# Mutating a minibinder against an Oscillospiraceae N-acetyltransferase

The target was an N-acetyltransferase from Oscillospiraceae.

Target sequence: MSLLAYSDGRVVGRIDSAVIASRFDGSKKAYLDWICVLKSYRHKGVAQKLMGALRRALKEEGIDTLVGLTASNGEAQSFYKSVPNSIMRDTGIWIDIS

Starting binder sequence: DDIIIYRLSPREVIKVMKNFIKRYEKKEKKKEKKEKLDEDSKEEIKIFKGLYTYFAKSGDFSSFSDIKNAKNFEDLFELIVELVEIYEESQ

The predicted pose of the binder on its target:
């Protein structure tokens, strides 16, 4: 599920997620793939609006869990901490399959 | 400030692409040089490359391979015009 932010006749942001069905019990989770906001539109609540809209759209589809890997920088961490009901639970790994 | 959120769909992508074409053509007609290098332009290019890829994967446009190498709005404009024309002809 993906959403687009539009302002002043232009695209100013995007949020992307992929819905994954559990092989264990068939439950669905969304993976947050990417969030992007134009630099001049940062600190204007665009990312918060995109995340809020994504959370509402996922809820409407009966999906109650959104997971993702978060960038380690302070601005990204502050954003994710501001998301209602967010928690840091597990450690991610990157494995190069080349 | 009026921020409008859309759910992404092939139709919304085409609308966004058409608006980009109109905006880019208007800018080229005026031939303005006062616009400095813009960091937003780099991010907007990334967004449009993602929209192009999204649309291409949802239809018969998977043969378009040049989007990876697009580095500026002129490159994007050429690819986006081609995409919209093929879509319109398929309707």
């Amino acid at each position: 599920m993906s959403l687009l932010a539009y302002s002043d006749g232009r695209v100013v942001g995007r949020i992307d997620s992929a819905v994954i069905a559990s092989r264990f019990d068939g439950s669905k989770k969304a993976y947050l793939d990417w969030i992007c906001v134009l630099k001049s539109y940062r600190h204007k609540g665009v990312a918060q609006k995109l995340m809020g809209a994504l959370r509402r759209a996922l809820k409407e589809e009966g999906i109650d869990t959104l997971v993702g890997l978060t960038a380690s920088n302070g601005e990204a961490q502050s954003f994710y901490k501001s998301v209602p009901n967010s928690i840091m639970r597990d450690t991610g790994i990157w494995i190069d399959i080349s | 400030d009026d921020i409008i959120i859309y759910r992404l769909s092939p139709r919304e992508v085409i609308k966004v692409m058409k608006n980009f074409i109109k905006r880019y053509e208007k800018k080229e007609k005026k031939k303005e040089k006062k616009e400095k290098l813009d960091e937003d332009s780099k991010e907007e290019i990334k967004i449009f490359k993602g929209l192009y890829t999204y649309f291409a994967k949802s239809g018969d446009f998977s043969s378009f391979s040049d989007i990876k190498n697009a580095k500026n709005f002129e490159d994007l404009f050429e690819l986006i015009v081609e995409l919209v024309e093929i879509y319109e002809e398929s309707q």

All structures and outcomes described here were computed, with each design judged at its predicted interface rather than by experiment.

## Round 1

The binder mutations Ile3→Val and Lys15→Met together scored above the starting design. In a loop near the binder's N-terminus, Ile3 had rested against target Val46 and Lys49, and the shorter valine kept only Lys49. Helical position 15 made no lasting contact with either side chain, and binder Gly50 lost its backbone hydrogen bond to target Arg14. These contacts did not explain the gain. The double mutant became the baseline, the design on which further mutations were made and against which they were judged.

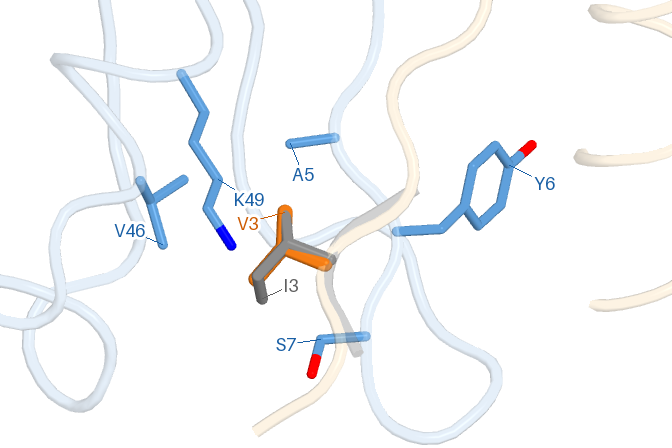
Ile3→Val near target Val46 and Lys49, with the old side chain in gray, the new one in orange and target residues in blue. Only one of the repeated predictions is pictured each time, with dashes for its possible hydrogen bonds; a bond that most other predictions lack is treated as absent in the text.

## Round 2

Asp1→Ser with Asn69→Lys left the score essentially unchanged. The binder's first residue only grazed target Lys49 in either form, and position 69, in the third helix, stayed out of the interface. Binder Ile47 gained a backbone hydrogen bond to target Arg14, with no evident benefit. Neither mutation was kept.

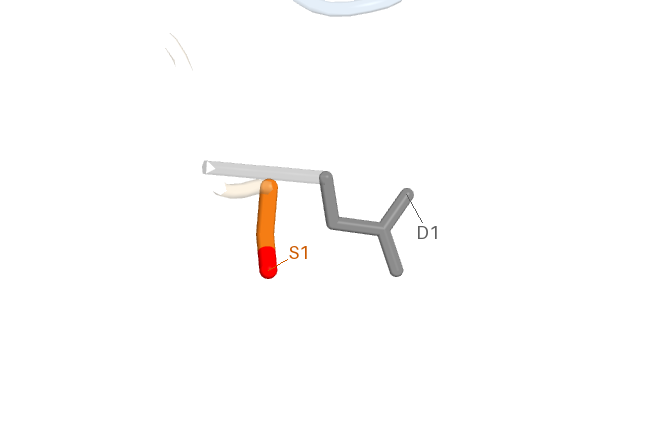
Asp1→Ser, with no target residue near enough to be drawn.

## Round 3

Tyr54→Asp ranked level with the baseline. The tyrosine, in the binder's second helix, had no persistent partner on the target. Aspartate formed a salt bridge with target Arg14 but also came near the negatively charged target Asp16, so attraction and repulsion may have offset each other. The baseline retained tyrosine.

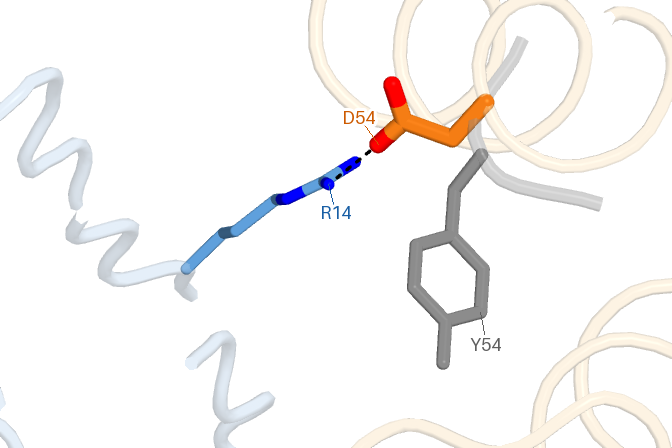
Tyr54→Asp beside target Arg14.

## Round 4

The pair Arg23→Tyr and Glu44→His was predicted to impair binding severely, and was discarded. The variant could not be placed reliably on the target. Both original residues had faced target Arg10: Arg23, in the binder's first helix, brought a repelling positive charge, while Glu44, in the second, formed a salt bridge. Histidine is mostly uncharged at neutral pH, so losing that bridge was a plausible cause, although the bulky tyrosine may also have contributed.

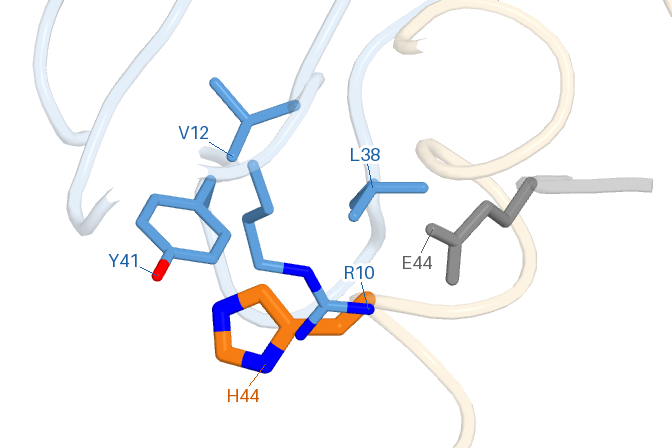
Glu44→His, with the variant laid onto the earlier design's pose, near target Arg10, Val12, Leu38 and Tyr41.

## Round 5

A variant carrying Arg7→Gly, Leu8→Glu, Glu12→Asp and Asp40→Asn was inferior by the score and was dropped. Arg7, on the binder's strand, had formed a salt bridge with target Glu61, which glycine could not replace. Leu8 had lain against target Ser2 and Leu4 and shared a backbone hydrogen bond with Ser2. Glutamate reached target Arg14 for a salt bridge but gave up that hydrogen bond and the Leu4 contact.

Binder Asn40 preserved the aspartate's hydrogen bonds to target Ser40 and the Lys39 backbone, and position 12 remained uninvolved. The damage therefore probably arose at positions 7 and 8, where glycine's flexibility could also have loosened the strand.

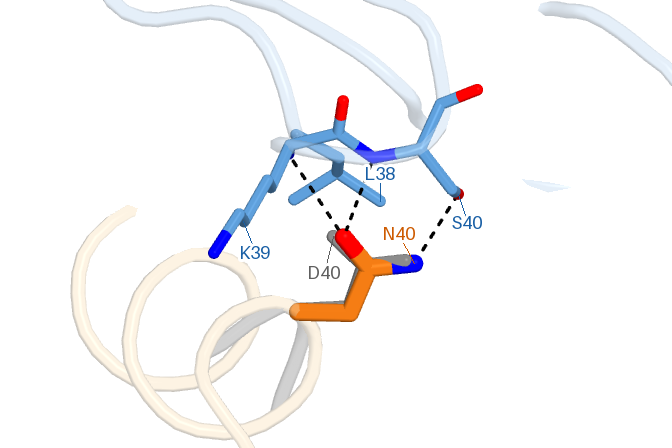
Asp40→Asn beside target Leu38, Lys39 and Ser40.

## Round 6

Arg7→Ala, Glu43→Ser and Ile47→Met produced a much poorer predicted binder, which was not retained. Its position on the target was uncertain, so only the former contacts offered clues. Arg7 had paired with target Glu61, while in the binder's second helix Glu43 had leaned on target Leu38 and Ile47 on target Val11 and Cys36. Alanine removed a charge, serine shortened a side chain, and methionine replaced a branched shape with a flexible one. Any of these could have mattered.

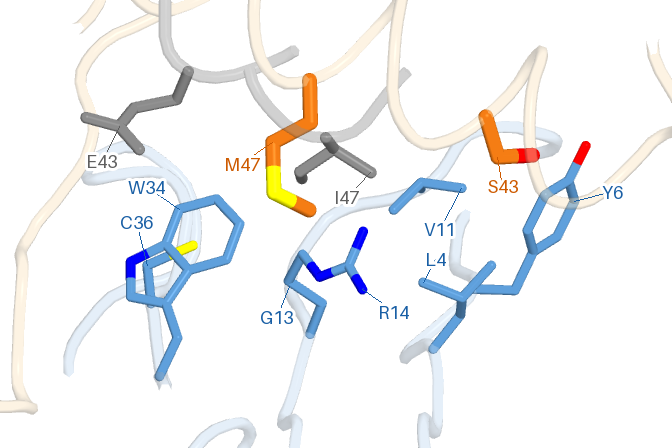
Ile47→Met and Glu43→Ser, with target residues including Val11, Gly13, Trp34 and Cys36.

## Round 7

With Val3→Lys and Glu43→Tyr, the design ranked far lower, and the baseline stood. No dependable binding arrangement emerged. Val3 had touched target Lys49, so a lysine there may have met charge repulsion. Tyrosine put a large ring where Glu43 had met target Leu38, and the two effects could not be separated.

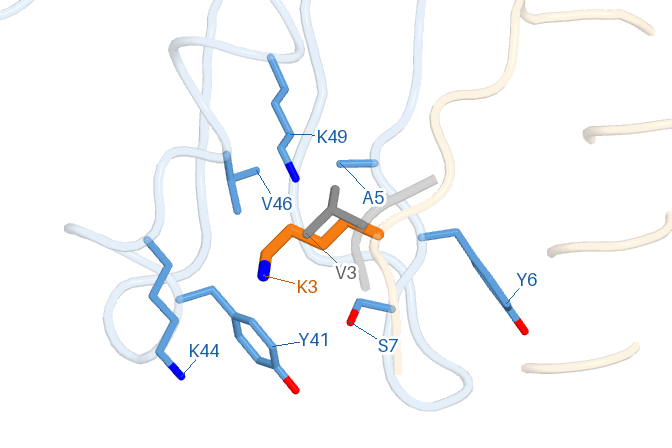
Val3→Lys near target Lys44, Val46 and Lys49.

## Round 8

Glu12→Val, Lys31→Gly and Tyr52→Phe were together predicted to improve binding, and all were carried forward. Only Val12, in the binder's first helix, reached the target, brushing Leu4 where glutamate had made no regular contact. Loop position 31 and helical position 52 stayed clear of it. Elsewhere, binder Arg7 settled against target Leu3, and binder Arg23 hydrogen-bonded to the backbone of target Gly9. A nonpolar residue near Leu4 may have helped, but so may a subtle adjustment of the binder's fold.

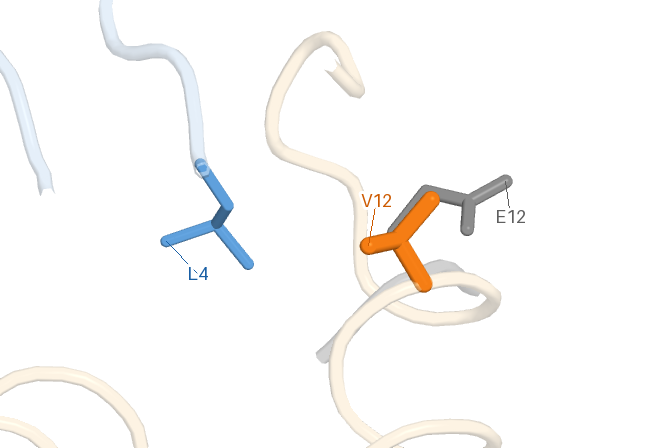
Glu12→Val beside target Leu4.

## Round 9

Glu39→Gln combined with Glu43→Pro scored below the baseline and was set aside. Binder Glu39 had lain against target Lys39, a contact that the neutral glutamine lost. Pro43 only skimmed target Leu38, whereas the glutamate had also lightly touched target Trp34 and Cys36. Binder Met15 gained contact with target Tyr6, but binder Ile47 parted from Cys36. Proline lacks the backbone NH used in helical hydrogen bonds and may have distorted the second helix, though both mutations also removed negative charge.

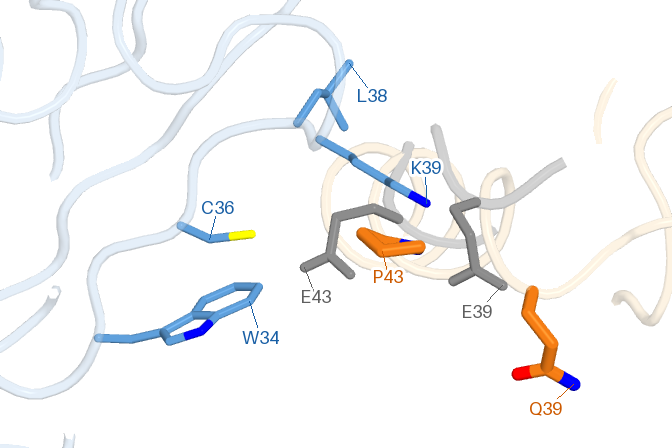
Glu43→Pro and Glu39→Gln near target Trp34, Cys36, Leu38 and Lys39.

## Round 10

Leu8→Ile made no appreciable difference to predicted binding. Just beyond the binder's strand, isoleucine kept the backbone hydrogen bond to target Ser2 and the contacts with Ser2 and Leu4, and added target Leu3 and Arg14. Binder Leu51, however, lost touch with Leu4. The isomer seemed to redistribute the packing without improving it, and leucine stayed.

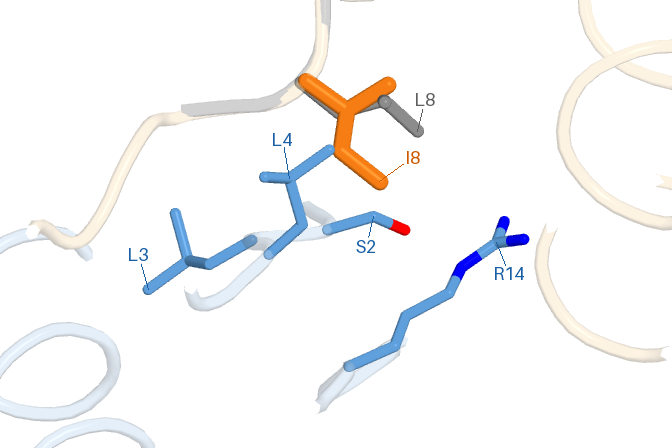
Leu8→Ile among target Ser2, Leu3, Leu4 and Arg14.

## Round 11

The combination of Asp1→Ser, Ile4→His, Leu8→Ile and Tyr54→Asp was superior by the score and became the baseline. Binder Ser1 lay loosely by target Ser7 and Asp8, where aspartate had grazed target Lys49. His4 kept the strand's backbone hydrogen bond to target Tyr6, an interaction that needs no particular side chain. Ile8 added target Leu3 to the leucine's contacts, and Asp54 again bridged to target Arg14, this time without a close approach to target Asp16. Binder Val3 also gained target Val46, and binder Ile47 gained Arg14.

Only His4 was new, the others having appeared in neutral rounds. It was never tested alone, however, so the gain could equally have come from the combination.

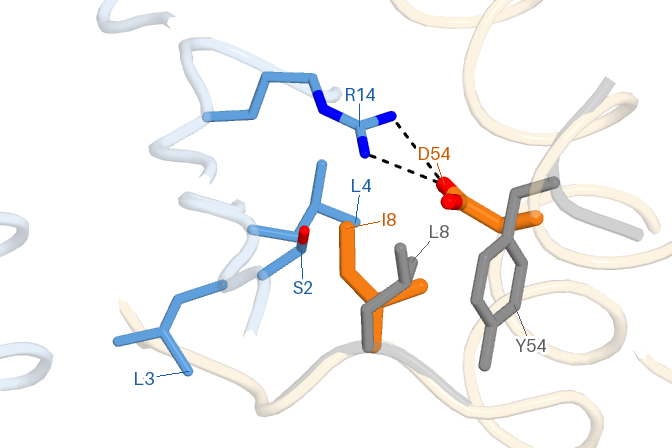
Leu8→Ile and Tyr54→Asp with target Ser2, Leu3, Leu4 and Arg14.

## Round 12

Asp2→Glu scored on a par with the baseline and was not adopted. This binder loop residue hydrogen-bonded to target Ser7 through the backbone, which a longer side chain left intact. A salt bridge appeared between binder Glu39 and target Lys39 without lifting the rank.

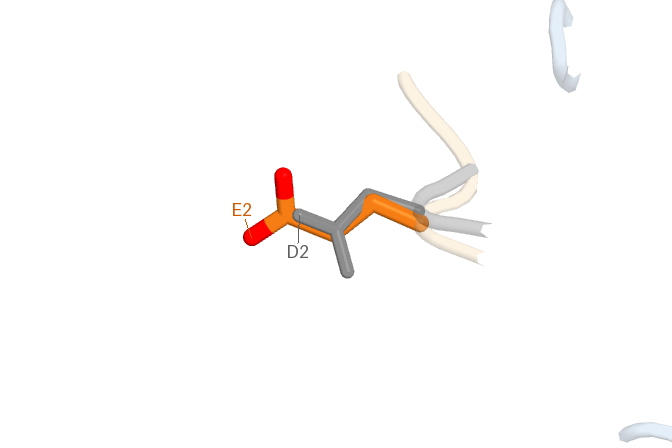
Asp2→Glu, with no target residue within drawing range.

## Round 13

Asp54→Tyr together with Ile80→Leu ranked far below the baseline and was rejected. Tyrosine exchanged the salt bridge to target Arg14 for a glancing contact, while position 80, in the binder's fourth helix, did not engage the target. Binder Val3 lost target Val46, and binder Asp40 lost its hydrogen bond to the target Lys39 backbone and its packing with target Ser40. New contacts from binder Tyr6 and Val12 to target Leu4, and from binder Ile8 to Arg14, did not compensate.

Since tyrosine and aspartate had ranked alike in round 3, the bridge may have mattered more in this background, or Leu80 may have disturbed the fold.

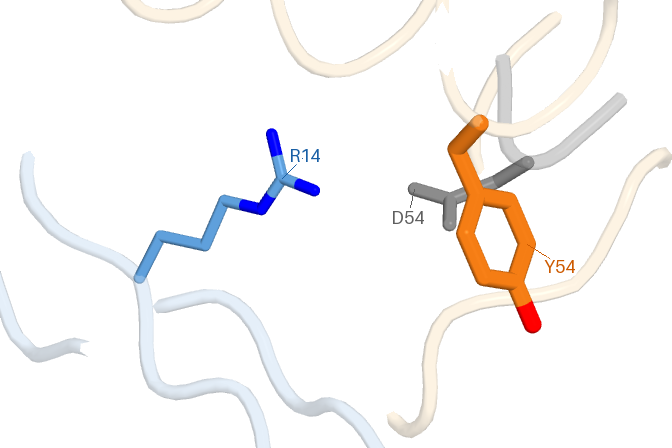
Asp54→Tyr beside target Arg14.

## Round 14

Arg23→Met alone gave a better predicted binder and was carried forward. The arginine had held its positive charge near target Arg10, whereas the neutral methionine nestled against target Gly9. Binder Asn19 gained a hydrogen bond to the Gly9 backbone, although binder Val16 lost target Val11. Relief of repulsion, with a flexible side chain that fitted the target's loop, probably explained the gain. Removing the charge had not sufficed in round 4, where a rigid tyrosine came with the loss of Glu44.

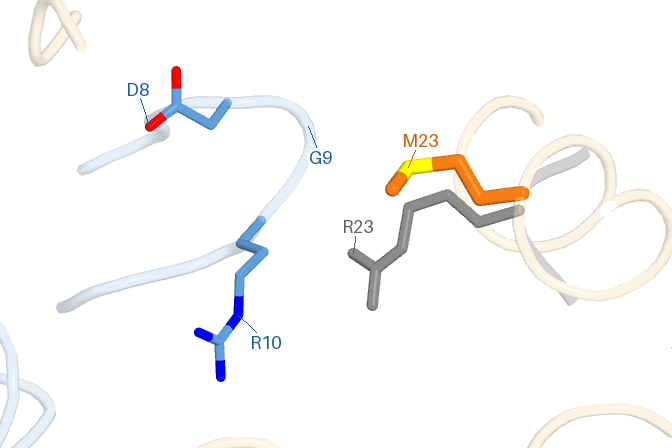
Arg23→Met beside target Asp8, Gly9 and Arg10.

## Round 15

Asp2→Glu, made on the new baseline, neither raised nor lowered the score appreciably. The backbone hydrogen bond to target Ser7 persisted, and added contacts from binder Val3 to target Ala5 and binder Leu51 to target Leu4 brought no clear advantage. Aspartate was retained.

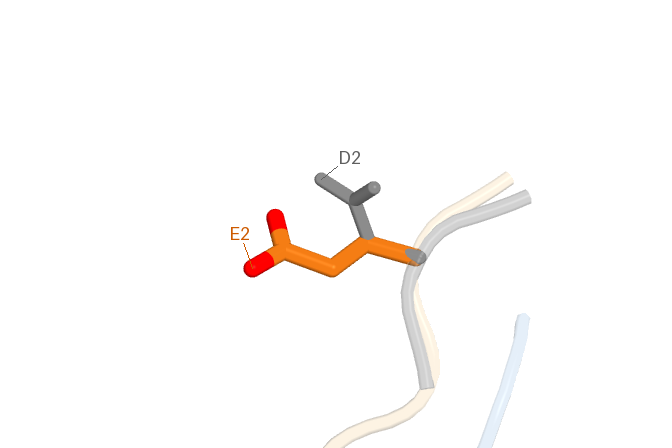
Asp2→Glu, shown without target residues because none lay close enough.

## Round 16

Ile8→His, Met15→Leu, Lys46→Met and Leu51→Phe proved markedly inferior by the score and were abandoned. Binder His8 kept its backbone hydrogen bond and contact with target Ser2 but lost target Leu3 and Leu4, suggesting that a polar ring suited this nonpolar patch poorly. Leu15 gave up a faint contact with target Tyr6. In the second helix, Met46 met target Trp34 more fully than lysine had, and Phe51 pressed against target Leu4 and Arg14, where leucine had only skirted target Val11 and Arg14.

Binder Glu43 gained a salt bridge to target Arg42 and a hydrogen bond to the target Lys39 backbone. Yet binder Met23 left target Gly9, and binder Glu44 and Phe48 left Val11, even as binder Val16 regained it. The larger Phe51 may have shifted the helices, but no mutation was isolated.

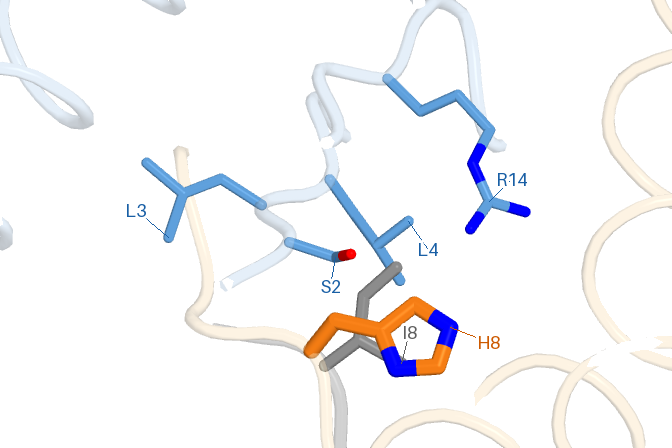
Ile8→His among target Ser2, Leu3, Leu4 and Arg14.

## Round 17

The set Ser1→Lys, Ile8→Leu, Val16→Lys and Glu43→Met scored far below the baseline, which remained in place. The prediction gave no trustworthy placement of the binder. Leu8 had been tolerated earlier, and Ser1 had only brushed target Ser7 and Asp8. Likelier causes were the charge introduced where binder Val16 had rested on target Tyr6, and the replacement of binder Glu43 beside target Leu38. The added positive charge may also have suited this lysine- and arginine-rich surface poorly.

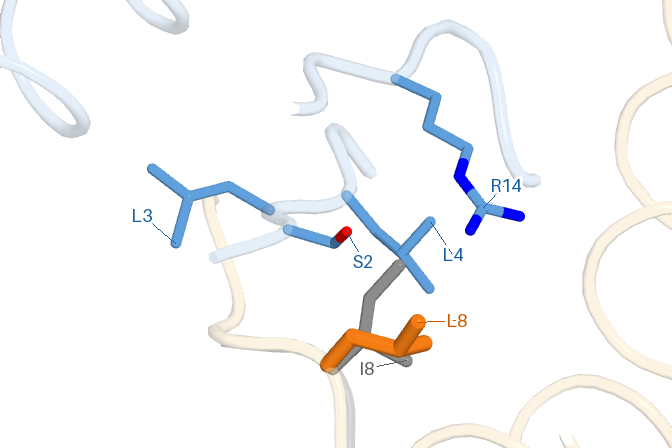
Ile8→Leu among target Ser2, Leu3, Leu4 and Arg14.

## What the predictions favored

The best design was that of round 14, which accumulated the mutations of rounds 1, 8, 11 and 14. It ranked far above the start, and its interface was predicted with confidence.

Final binder sequence: SDVHIYRISPRVVIMVMKNFIKMYEKKEKKGEKKEKLDEDSKEEIKIFKGLFTDFAKSGDFSSFSDIKNAKNFEDLFELIVELVEIYEESQ

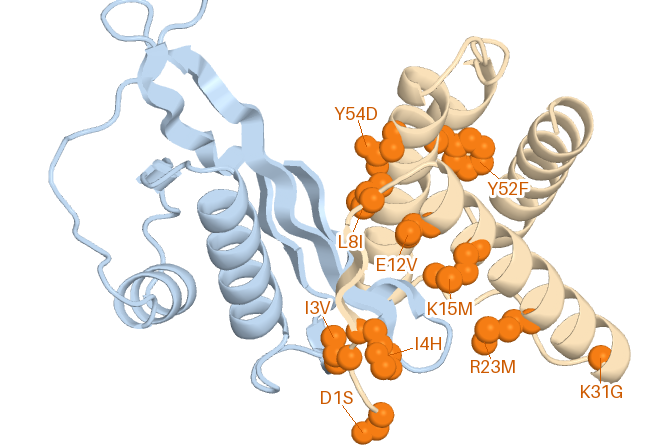
The final complex, with the target in pale blue, the binder in pale orange and side chains that differed from the start as orange spheres.

The predictions favored a binder strand paired with the target's first strand, through backbone hydrogen bonds from binder positions 2, 4, 6 and 8 to target Ser7, Tyr6, Leu4 and Ser2, respectively. Positions 2 and 4 tolerated the substitutions tried. Binder Ile5, never mutated, sat among target Leu3, Ala5, Lys49, Leu50 and Ala53. The better designs had aliphatic residues at positions 3 and 8, and Arg7 paired with target Glu61.

From the binder's helices, the preferred designs offered nonpolar side chains to the target's sheet: Val16 to target Tyr6, Ile47 to target Val11, Gly13 and Cys36, and Phe48 to Val11. Binder Asn19 and the neutral Met23 met target Gly9, and binder Asp40 hydrogen-bonded to target Lys39 and Ser40. Binder Glu43 lay against target Leu38, while the acidic Glu44 and Asp54 matched target Arg10 and Arg14, the latter pairing with a value that seemed to depend on context.

The clearest feature to avoid was positive charge at binder position 23, beside target Arg10. Every variant that replaced binder Arg7, Glu43 or Glu44, put lysine at position 3 or 16, or put a polar residue at position 8 also ranked lower, although each carried other mutations that could have shared the blame.